# Mutating a helical minibinder against a Streptomyces SH3b protein

The starting design is an 81-residue minibinder that rests two helices against its target, an SH3b domain-containing protein from Streptomyces caelestis. All structures here are computed, and every effect on binding is a prediction, not a measurement.

Target sequence: MFASAAGFKCQPTSHDYMVVKEKAAVHAGFSANARVVDYVYKNNKVHAYWDCTNSSGNPWVCIGSCRVDDESISGRWVYRGNLKG

Starting binder: MSARDARRLQLMIQLIINIFEEYQHKMKDLQEAAAQGESPQEVQQQAQKIQREFEREMARSLADLEKHLKKIAAKEAAASN

Predicted complex (target, then binder):
Amino acid sequence: MFASAAGFKCQPTSHDYMVVKEKAAVHAGFSANARVVDYVYKNNKVHAYWDCTNSSGNPWVCIGSCRVDDESISGRWVYRGNLKG
Amino acid sequence: MSARDARRLQLMIQLIINIFEEYQHKMKDLQEAAAQGESPQEVQQQAQKIQREFEREMARSLADLEKHLKKIAAKEAAASN
């Protein structure tokens, strides 16, 4: 478990999820305000490499190109509520 | 070395592990697609994309790690003066 002074918490993981939302945005960071970089669709399988709770308390997973540093967060991030598994 | 420097080093190493895990996961999925009948040409093209992505991400991550290690070494040398 990694907890940042900025108030977010992250841990590495290895877990498959199924997308449950019809069209789920993939963001460049773990916020709905981060730039959208792709979409995944209902019944797509995605693999999570990181679980994070952002500073607002919202759960996100990184499904690729993940970079988690106490100074920066980047990669392909999906809101956990759009997934099941 | 400071606790902050050590934590950043640990995160950089974890990133390298994640790059390798992503490569292995994608190659495993590709092997399964080939076993289920995806054409050899498609499989080769996807394998090349996965390999190029891995090489690019690993090269970037190793360069970042080298830069961080050089910063630590410079700080240790300055502290010894």
């Amino acid at each position: 478990m990694f907890a940042s002074a900025a108030g977010f918490k992250c841990q590495p993981t290895s877990h498959d999820y199924m997308v449950v939302k019809e069209k789920a945005a993939v963001h460049a960071g773990f916020s709905a305000n981060a730039r959208v970089v792709d979409y995944v669709y209902k019944n797509n399988k995605v693999h999570a490499y990181w679980d994070c709770t952002n500073s607002s308390g919202n759960p996100w997973v990184c499904i690729g190109s993940c970079r988690v540093d106490d100074e920066s967060i980047s990669g392909r991030w999906v809101y956990r509520g759009n997934l099941k598994g | 070395m400071s606790a902050r420097d050590a934590r950043r080093l640990q995160l950089m190493i974890q990133l390298i592990i994640n790059i390798f895990e992503e490569y292995q996961h994608k190659m495993k999925d590709l092997q399964e697609a080939a076993a289920q009948g995806e054409s050899p040409q498609e499989v080769q093209q996807q394998a090349q994309k996965i390999q190029r992505e891995f090489e690019r991400e690993m090269a970037r991550s190793l360069a970042d790690l080298e830069k961080h290690l050089k910063k630590i070494a410079a700080k240790e040398a300055a502290a010894s003066n």

Helix 1 makes most of the contacts. Its R4 and R7 pair with an acidic target loop, its middle meets target F2, P12, W50 and R67, and its far end reaches target H47 and Y49. Helix 2 gathers charged side chains around target R67. Each step mutates the reference, meaning the best design so far, and is judged against it.

## Along helix 1

What does L15E do to binding? It greatly strengthens predicted binding and becomes the reference. The binder's leucine lies against target R67 without answering its positive charge. Glutamate keeps that contact and adds a salt bridge, the likely source of the gain.

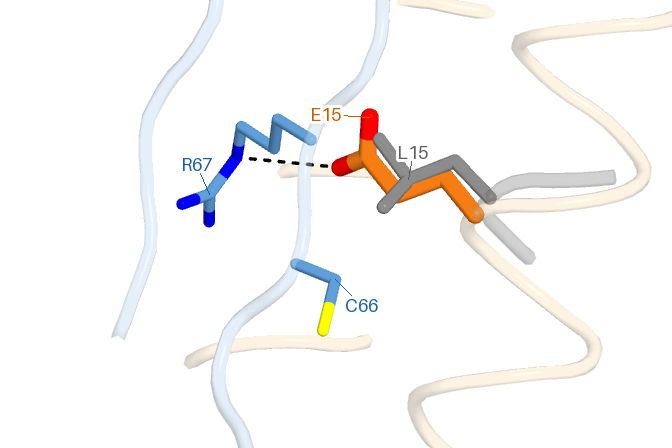
L15E beside target C66 and R67, with the old side chain gray, the new one orange and target residues blue. Throughout, dashed lines are the polar contacts of just the one model drawn; the text goes by what most predictions agree on, which may be fewer bonds.

What does L11M do to the interaction with the target? It loosens the modeled interaction, so leucine stays. In the reference, binder L11 rests against target D69, whereas methionine meets target F2 instead. The longer, more flexible chain may fit this spot less snugly.

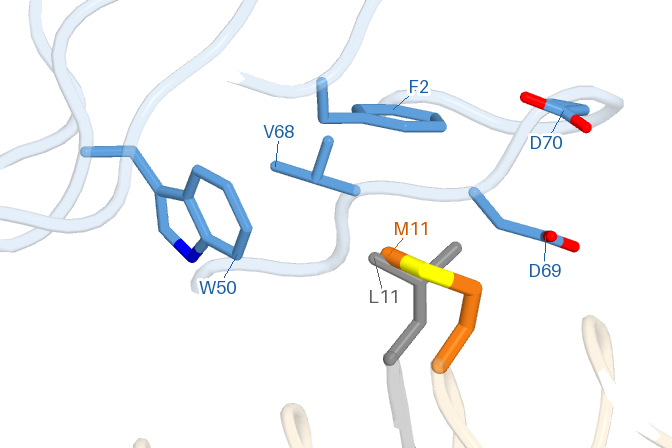
L11M among target F2, W50, V68, D69 and D70.

If we make L11E, do we lose affinity? Yes, predicted affinity falls sharply. The binder can no longer be placed reliably, so there are no new contacts to read. Replacing a hydrophobic side chain with an acid beside target D69 plausibly costs packing and adds repulsion.

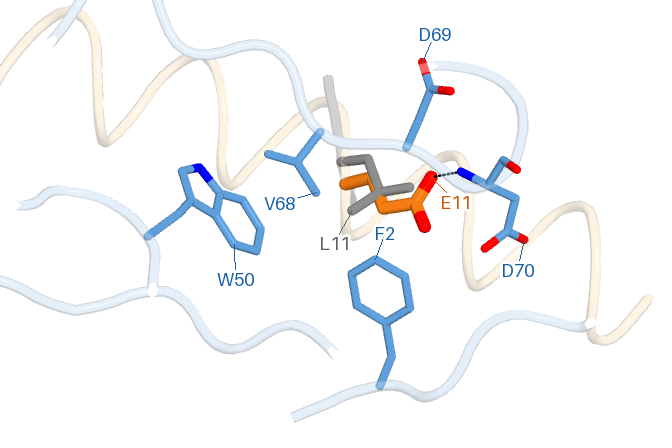
L11E with target F2, W50, V68, D69 and D70.

Does Q14M render the binder less effective at binding the target? Yes, it is predicted to be far less effective. Binder Q14 lies against target P12 and W50. Methionine might seem suited to those rings, but it yields no dependable bound arrangement, so hydrophobicity alone appears insufficient.

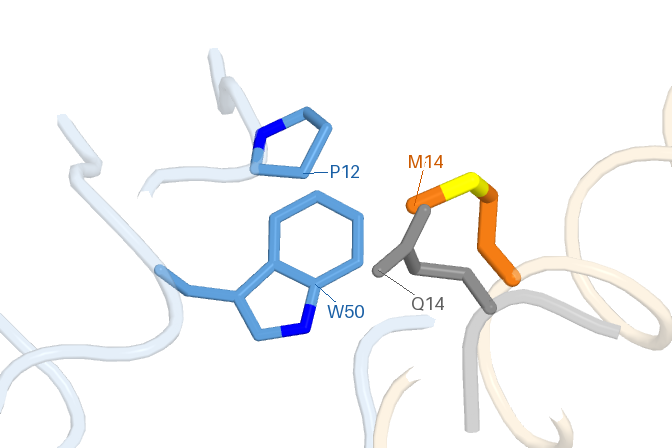
Q14M near target P12 and W50.

Would R4E+E22R be a gain or a loss for binding? A large predicted loss, with the binder's placement left uncertain. In the reference, binder R4 forms a salt bridge with target E71, while binder E22 touches target Y49 and G64 and hydrogen-bonds to the backbone of S65. Either charge reversal could be disruptive, and this step cannot separate them.

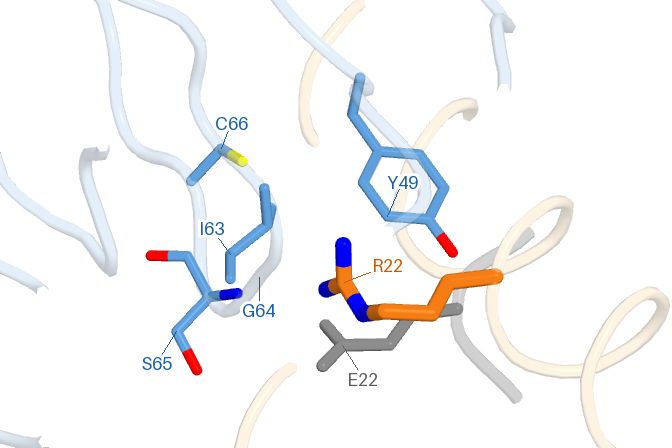
The E22R mutation of the pair, with target Y49, I63, G64, S65 and C66.

What does L11I do to binding? It severely weakens predicted binding. Leucine's contact with target D69 gives way to a complex too uncertain to interpret. Isoleucine is the same size but branches nearer the backbone, which suggests, alongside the methionine result, that shape matters here.

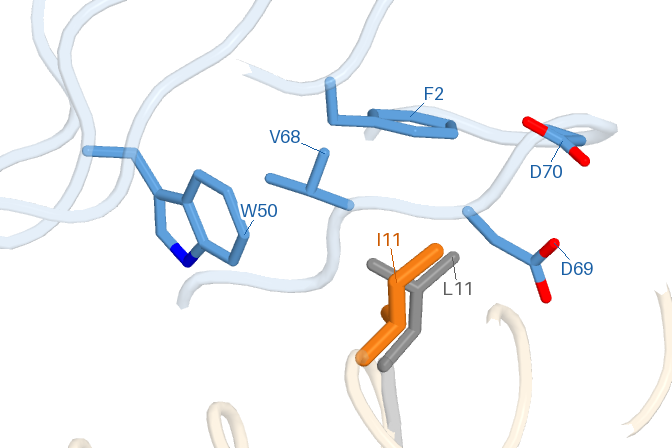
L11I amid target F2, W50, V68, D69 and D70.

How does E22Q affect the interaction with the target? It loosens the modeled interaction drastically, and no trustworthy complex emerges. Glutamine has nearly glutamate's shape but lacks its charge. The binder's hydrogen bond to the backbone of target S65 may depend on the carboxylate, a stronger acceptor than an amide.

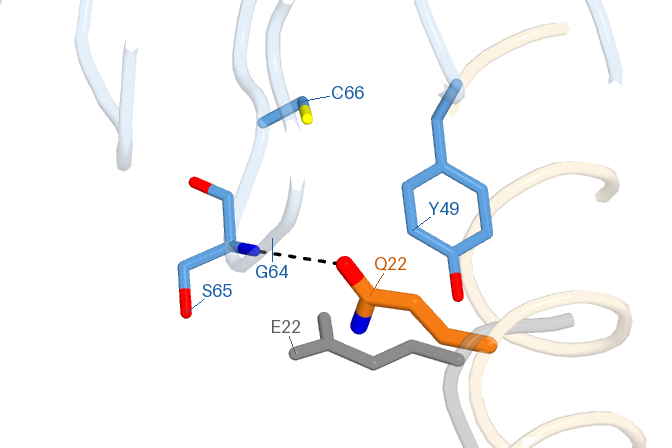
E22Q beside target Y49, G64, S65 and C66.

## Around target S65, Y49 and W50

If we make E57K, do we lose affinity? No, predicted affinity stays about level, and the reference is unchanged. This helix 2 position trades a salt bridge with target R67 for packing and a hydrogen bond with target S65. The new contacts may offset the lost one.

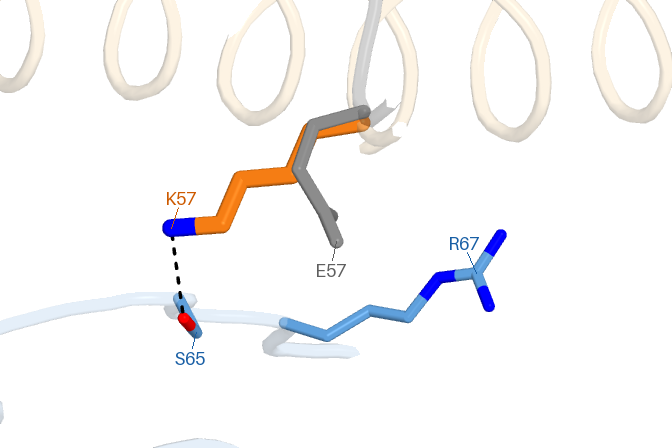
E57K with target S65 and R67.

Does N18R make the binder less effective? Yes, its computed binding is far poorer. On helix 1, N18 only grazes target Y49, W50 and C66. With arginine the binder finds no convincing position, perhaps because a long, charged side chain cannot be accommodated there.

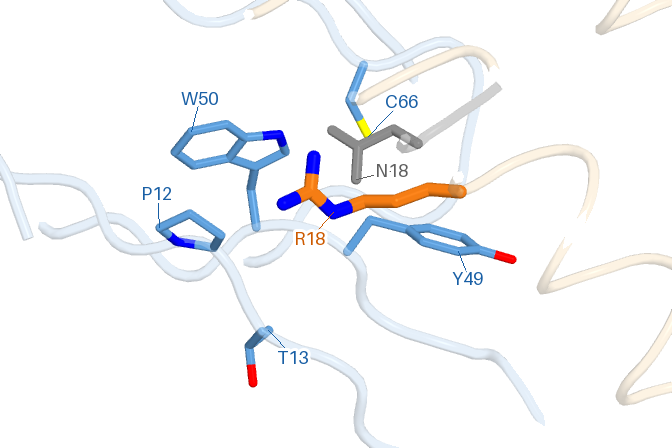
N18R among target P12, T13, Y49, W50 and C66.

Would E21D be a gain or a loss for binding? A predicted loss. Both acids reach from helix 1 to target Y49, and binder R60 even gains a contact with target R67. The contacts do not explain this result.

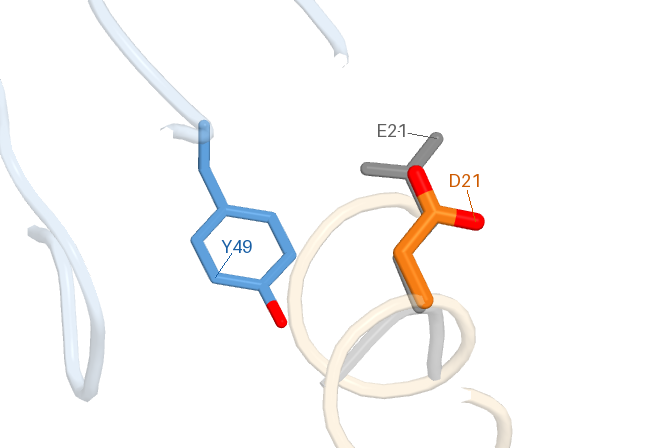
E21D next to target Y49.

What does N18T do to binding? It strengthens predicted binding and joins L15E in the reference. Where asparagine makes only glancing contacts, threonine settles against target Y49. Its methyl group probably offers the ring some nonpolar surface while the side chain stays compact.

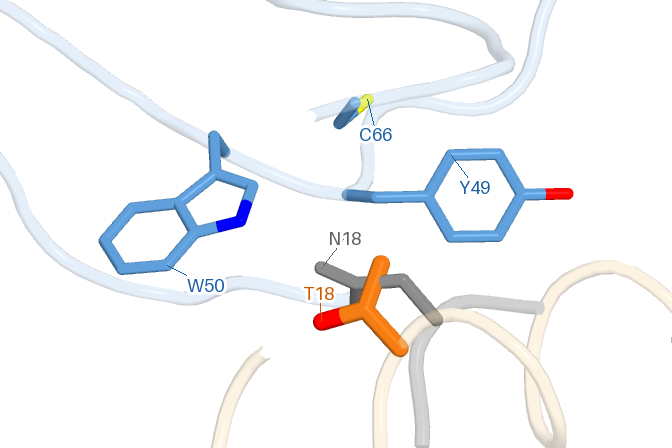
N18T with target Y49, W50 and C66.

What happens to the interaction with T18L? The modeled interaction becomes much looser, so threonine stays. Leucine reaches target W50 as well as Y49, but binder E21 loses its own contact with Y49. The extra bulk may keep the helix from seating well.

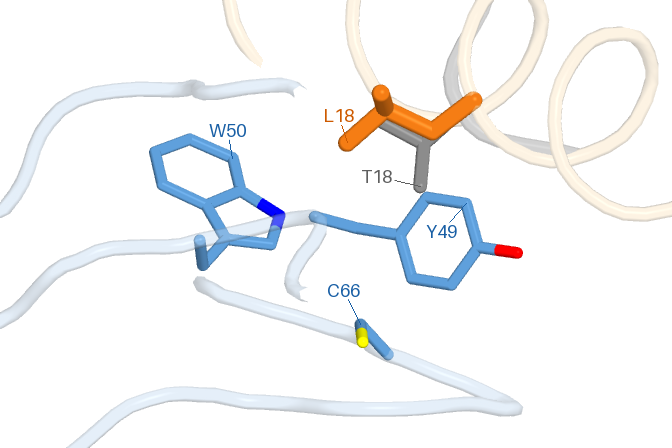
T18L beside target Y49, W50 and C66.

If we make E57D, do we lose affinity? No, we gain predicted affinity, and D57 enters the reference. By this step, binder E57 has no consistent partner on the target, and the shorter aspartate just brushes target S65. So faint a contact does not clearly account for the gain.

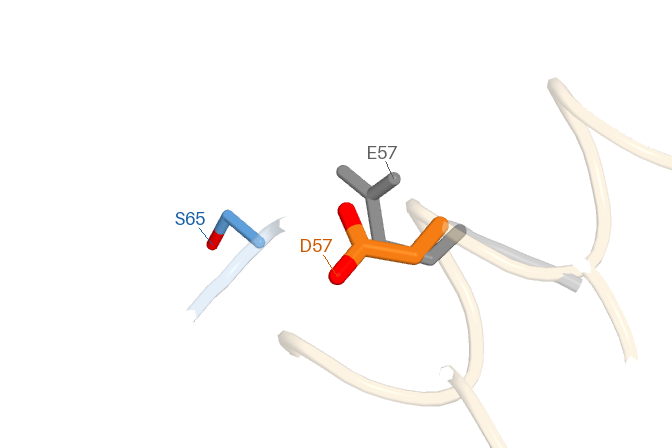
E57D near target S65.

With D57 in place, does T18L render the binder less effective? Yes, it is again predicted to bind far less well. Leucine adds target W50 to threonine's contact with Y49, this time with nothing lost elsewhere. Poor fit of the leucine itself therefore seems a better explanation than the earlier loss at binder E21.

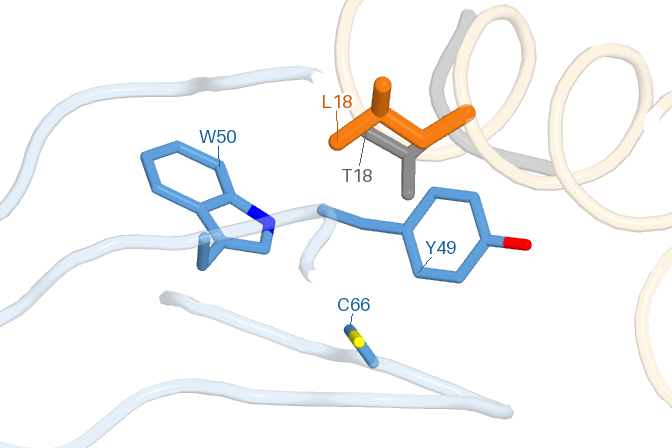
T18L at this step, with target Y49, W50 and C66.

## From target F2 and P12 across to R67

Would Q14I be a gain or a loss for binding? A large predicted loss. Isoleucine keeps glutamine's contacts with target P12 and W50 and adds F2, so the contacts alone offer no reason. Its branch close to the backbone may sit awkwardly in the helix or against these rings.

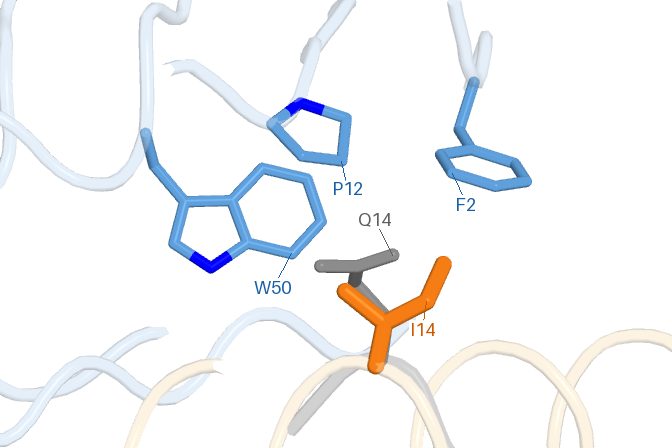
Q14I among target F2, P12 and W50.

What does D64Q do to binding? It weakens predicted binding. On helix 2, D64 forms a salt bridge with target R67, whereas neutral glutamine finds no lasting partner. Binder R60 also loses touch with R67. The aspartate may both hold the target's arginine and make the neighboring positive charge tolerable.

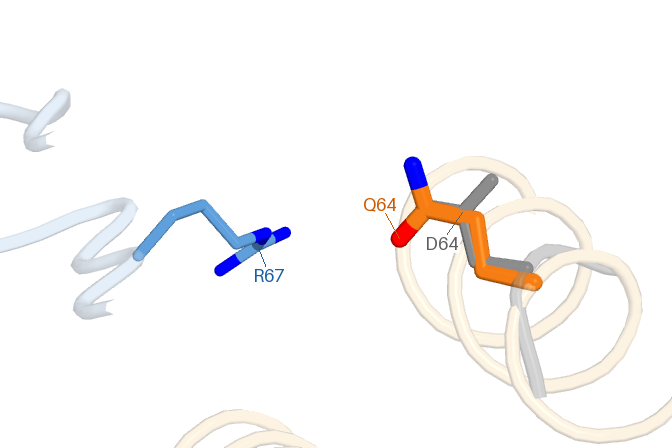
D64Q with target R67.

What does E22K do to the interaction with the target? It loosens the modeled interaction greatly, leaving no reliable docked structure. Lysine cannot accept a hydrogen bond as glutamate presumably does from the backbone of target S65. Together with the glutamine result, this points to a need for the acid.

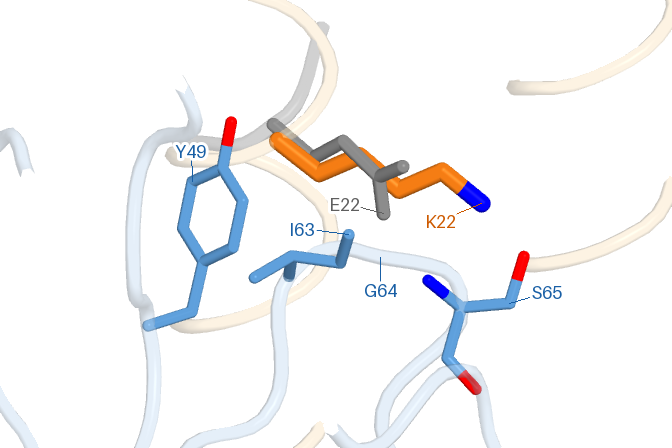
E22K laid onto the earlier design's pose, with target Y49, I63, G64 and S65.

If we make Q14L+E15T, do we lose affinity? No, predicted affinity rises, and both mutations pass into the reference. Binder L14 adds target F2 to the existing P12 and W50 contacts. Binder T15 gives up the salt bridge but still lies against target R67, and it hydrogen-bonds to the backbone of V68.

Nearby contacts shift too. Binder R8 gains packing and a salt bridge with target E71, while binder R7 loses its packing against target D70 and its hydrogen bond to the A3 backbone. Binder T18 exchanges contact with target Y49 for a hydrogen bond to W50. Better nonpolar packing and new hydrogen bonds may outweigh the losses, but neither mutation can be credited alone.

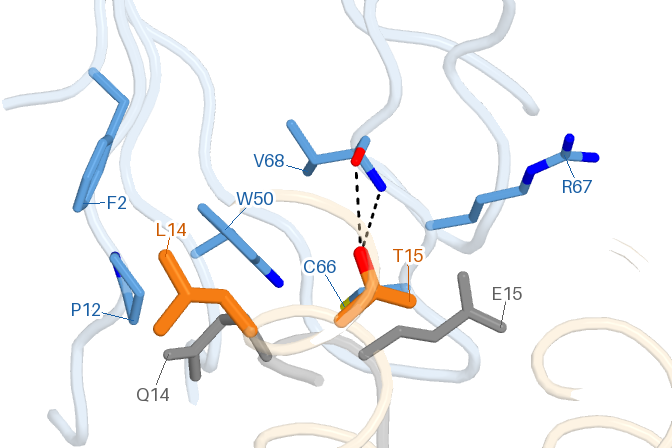
Q14L+E15T with target F2, P12, W50, C66, R67 and V68.

Does I19T render the binder less effective? No, it is predicted to bind about equally well, and the reference keeps isoleucine. Either side chain on helix 1 only skims target C66, which may explain the tolerance. A new hydrogen bond from binder S61 to target R67 brings no evident net benefit.

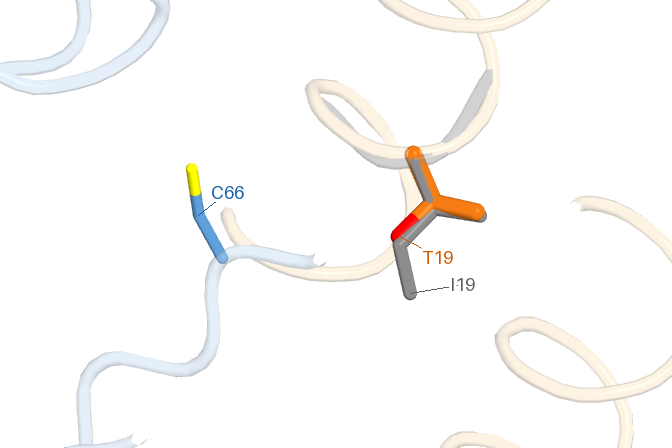
I19T beside target C66.

## The whole interface

The best design carries Q14L+L15T+N18T+E57D relative to the start. It is predicted to bind far better than the starting design, and its interface is modeled with confidence.

Final binder: MSARDARRLQLMILTIITIFEEYQHKMKDLQEAAAQGESPQEVQQQAQKIQREFERDMARSLADLEKHLKKIAAKEAAASN

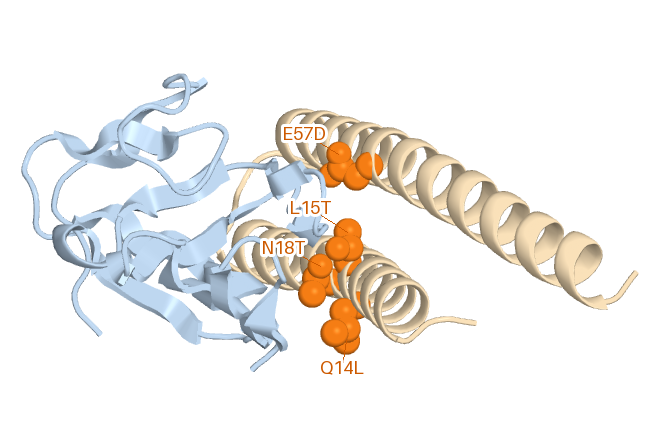
The final complex, with the target pale blue, the binder pale orange and side chains that differ from the start as orange spheres.

Against the target's nonpolar F2, P12, W50 and V68, the predictions favor leucines at binder positions 11 and 14, although L14 is supported only together with T15. Position 15 does well with a polar partner for the target: glutamate for the charge of R67, or threonine, alongside L14, for the V68 backbone. Position 18 suits a compact threonine beside target Y49 and W50. Farther along, the models prefer glutamate at 21 and especially at 22, which bonds to the target's S65 backbone.

On helix 2, they favor aspartate at 57, near target S65, and at 64, opposite target R67. Binder R8 pairs with target D69 and E71, binder Q10 meets target F2, and binder H25 rests on target H47 and Y49, though none of these is tested by mutation.

The predictions argue against methionine, isoleucine or glutamate at binder position 11, methionine or isoleucine at 14 alongside E15, bulky residues at 18, a shorter acid at 21, and removing the negative charge at 22 or 64. They favor side chains matched in shape and charge over those that merely touch more of the target.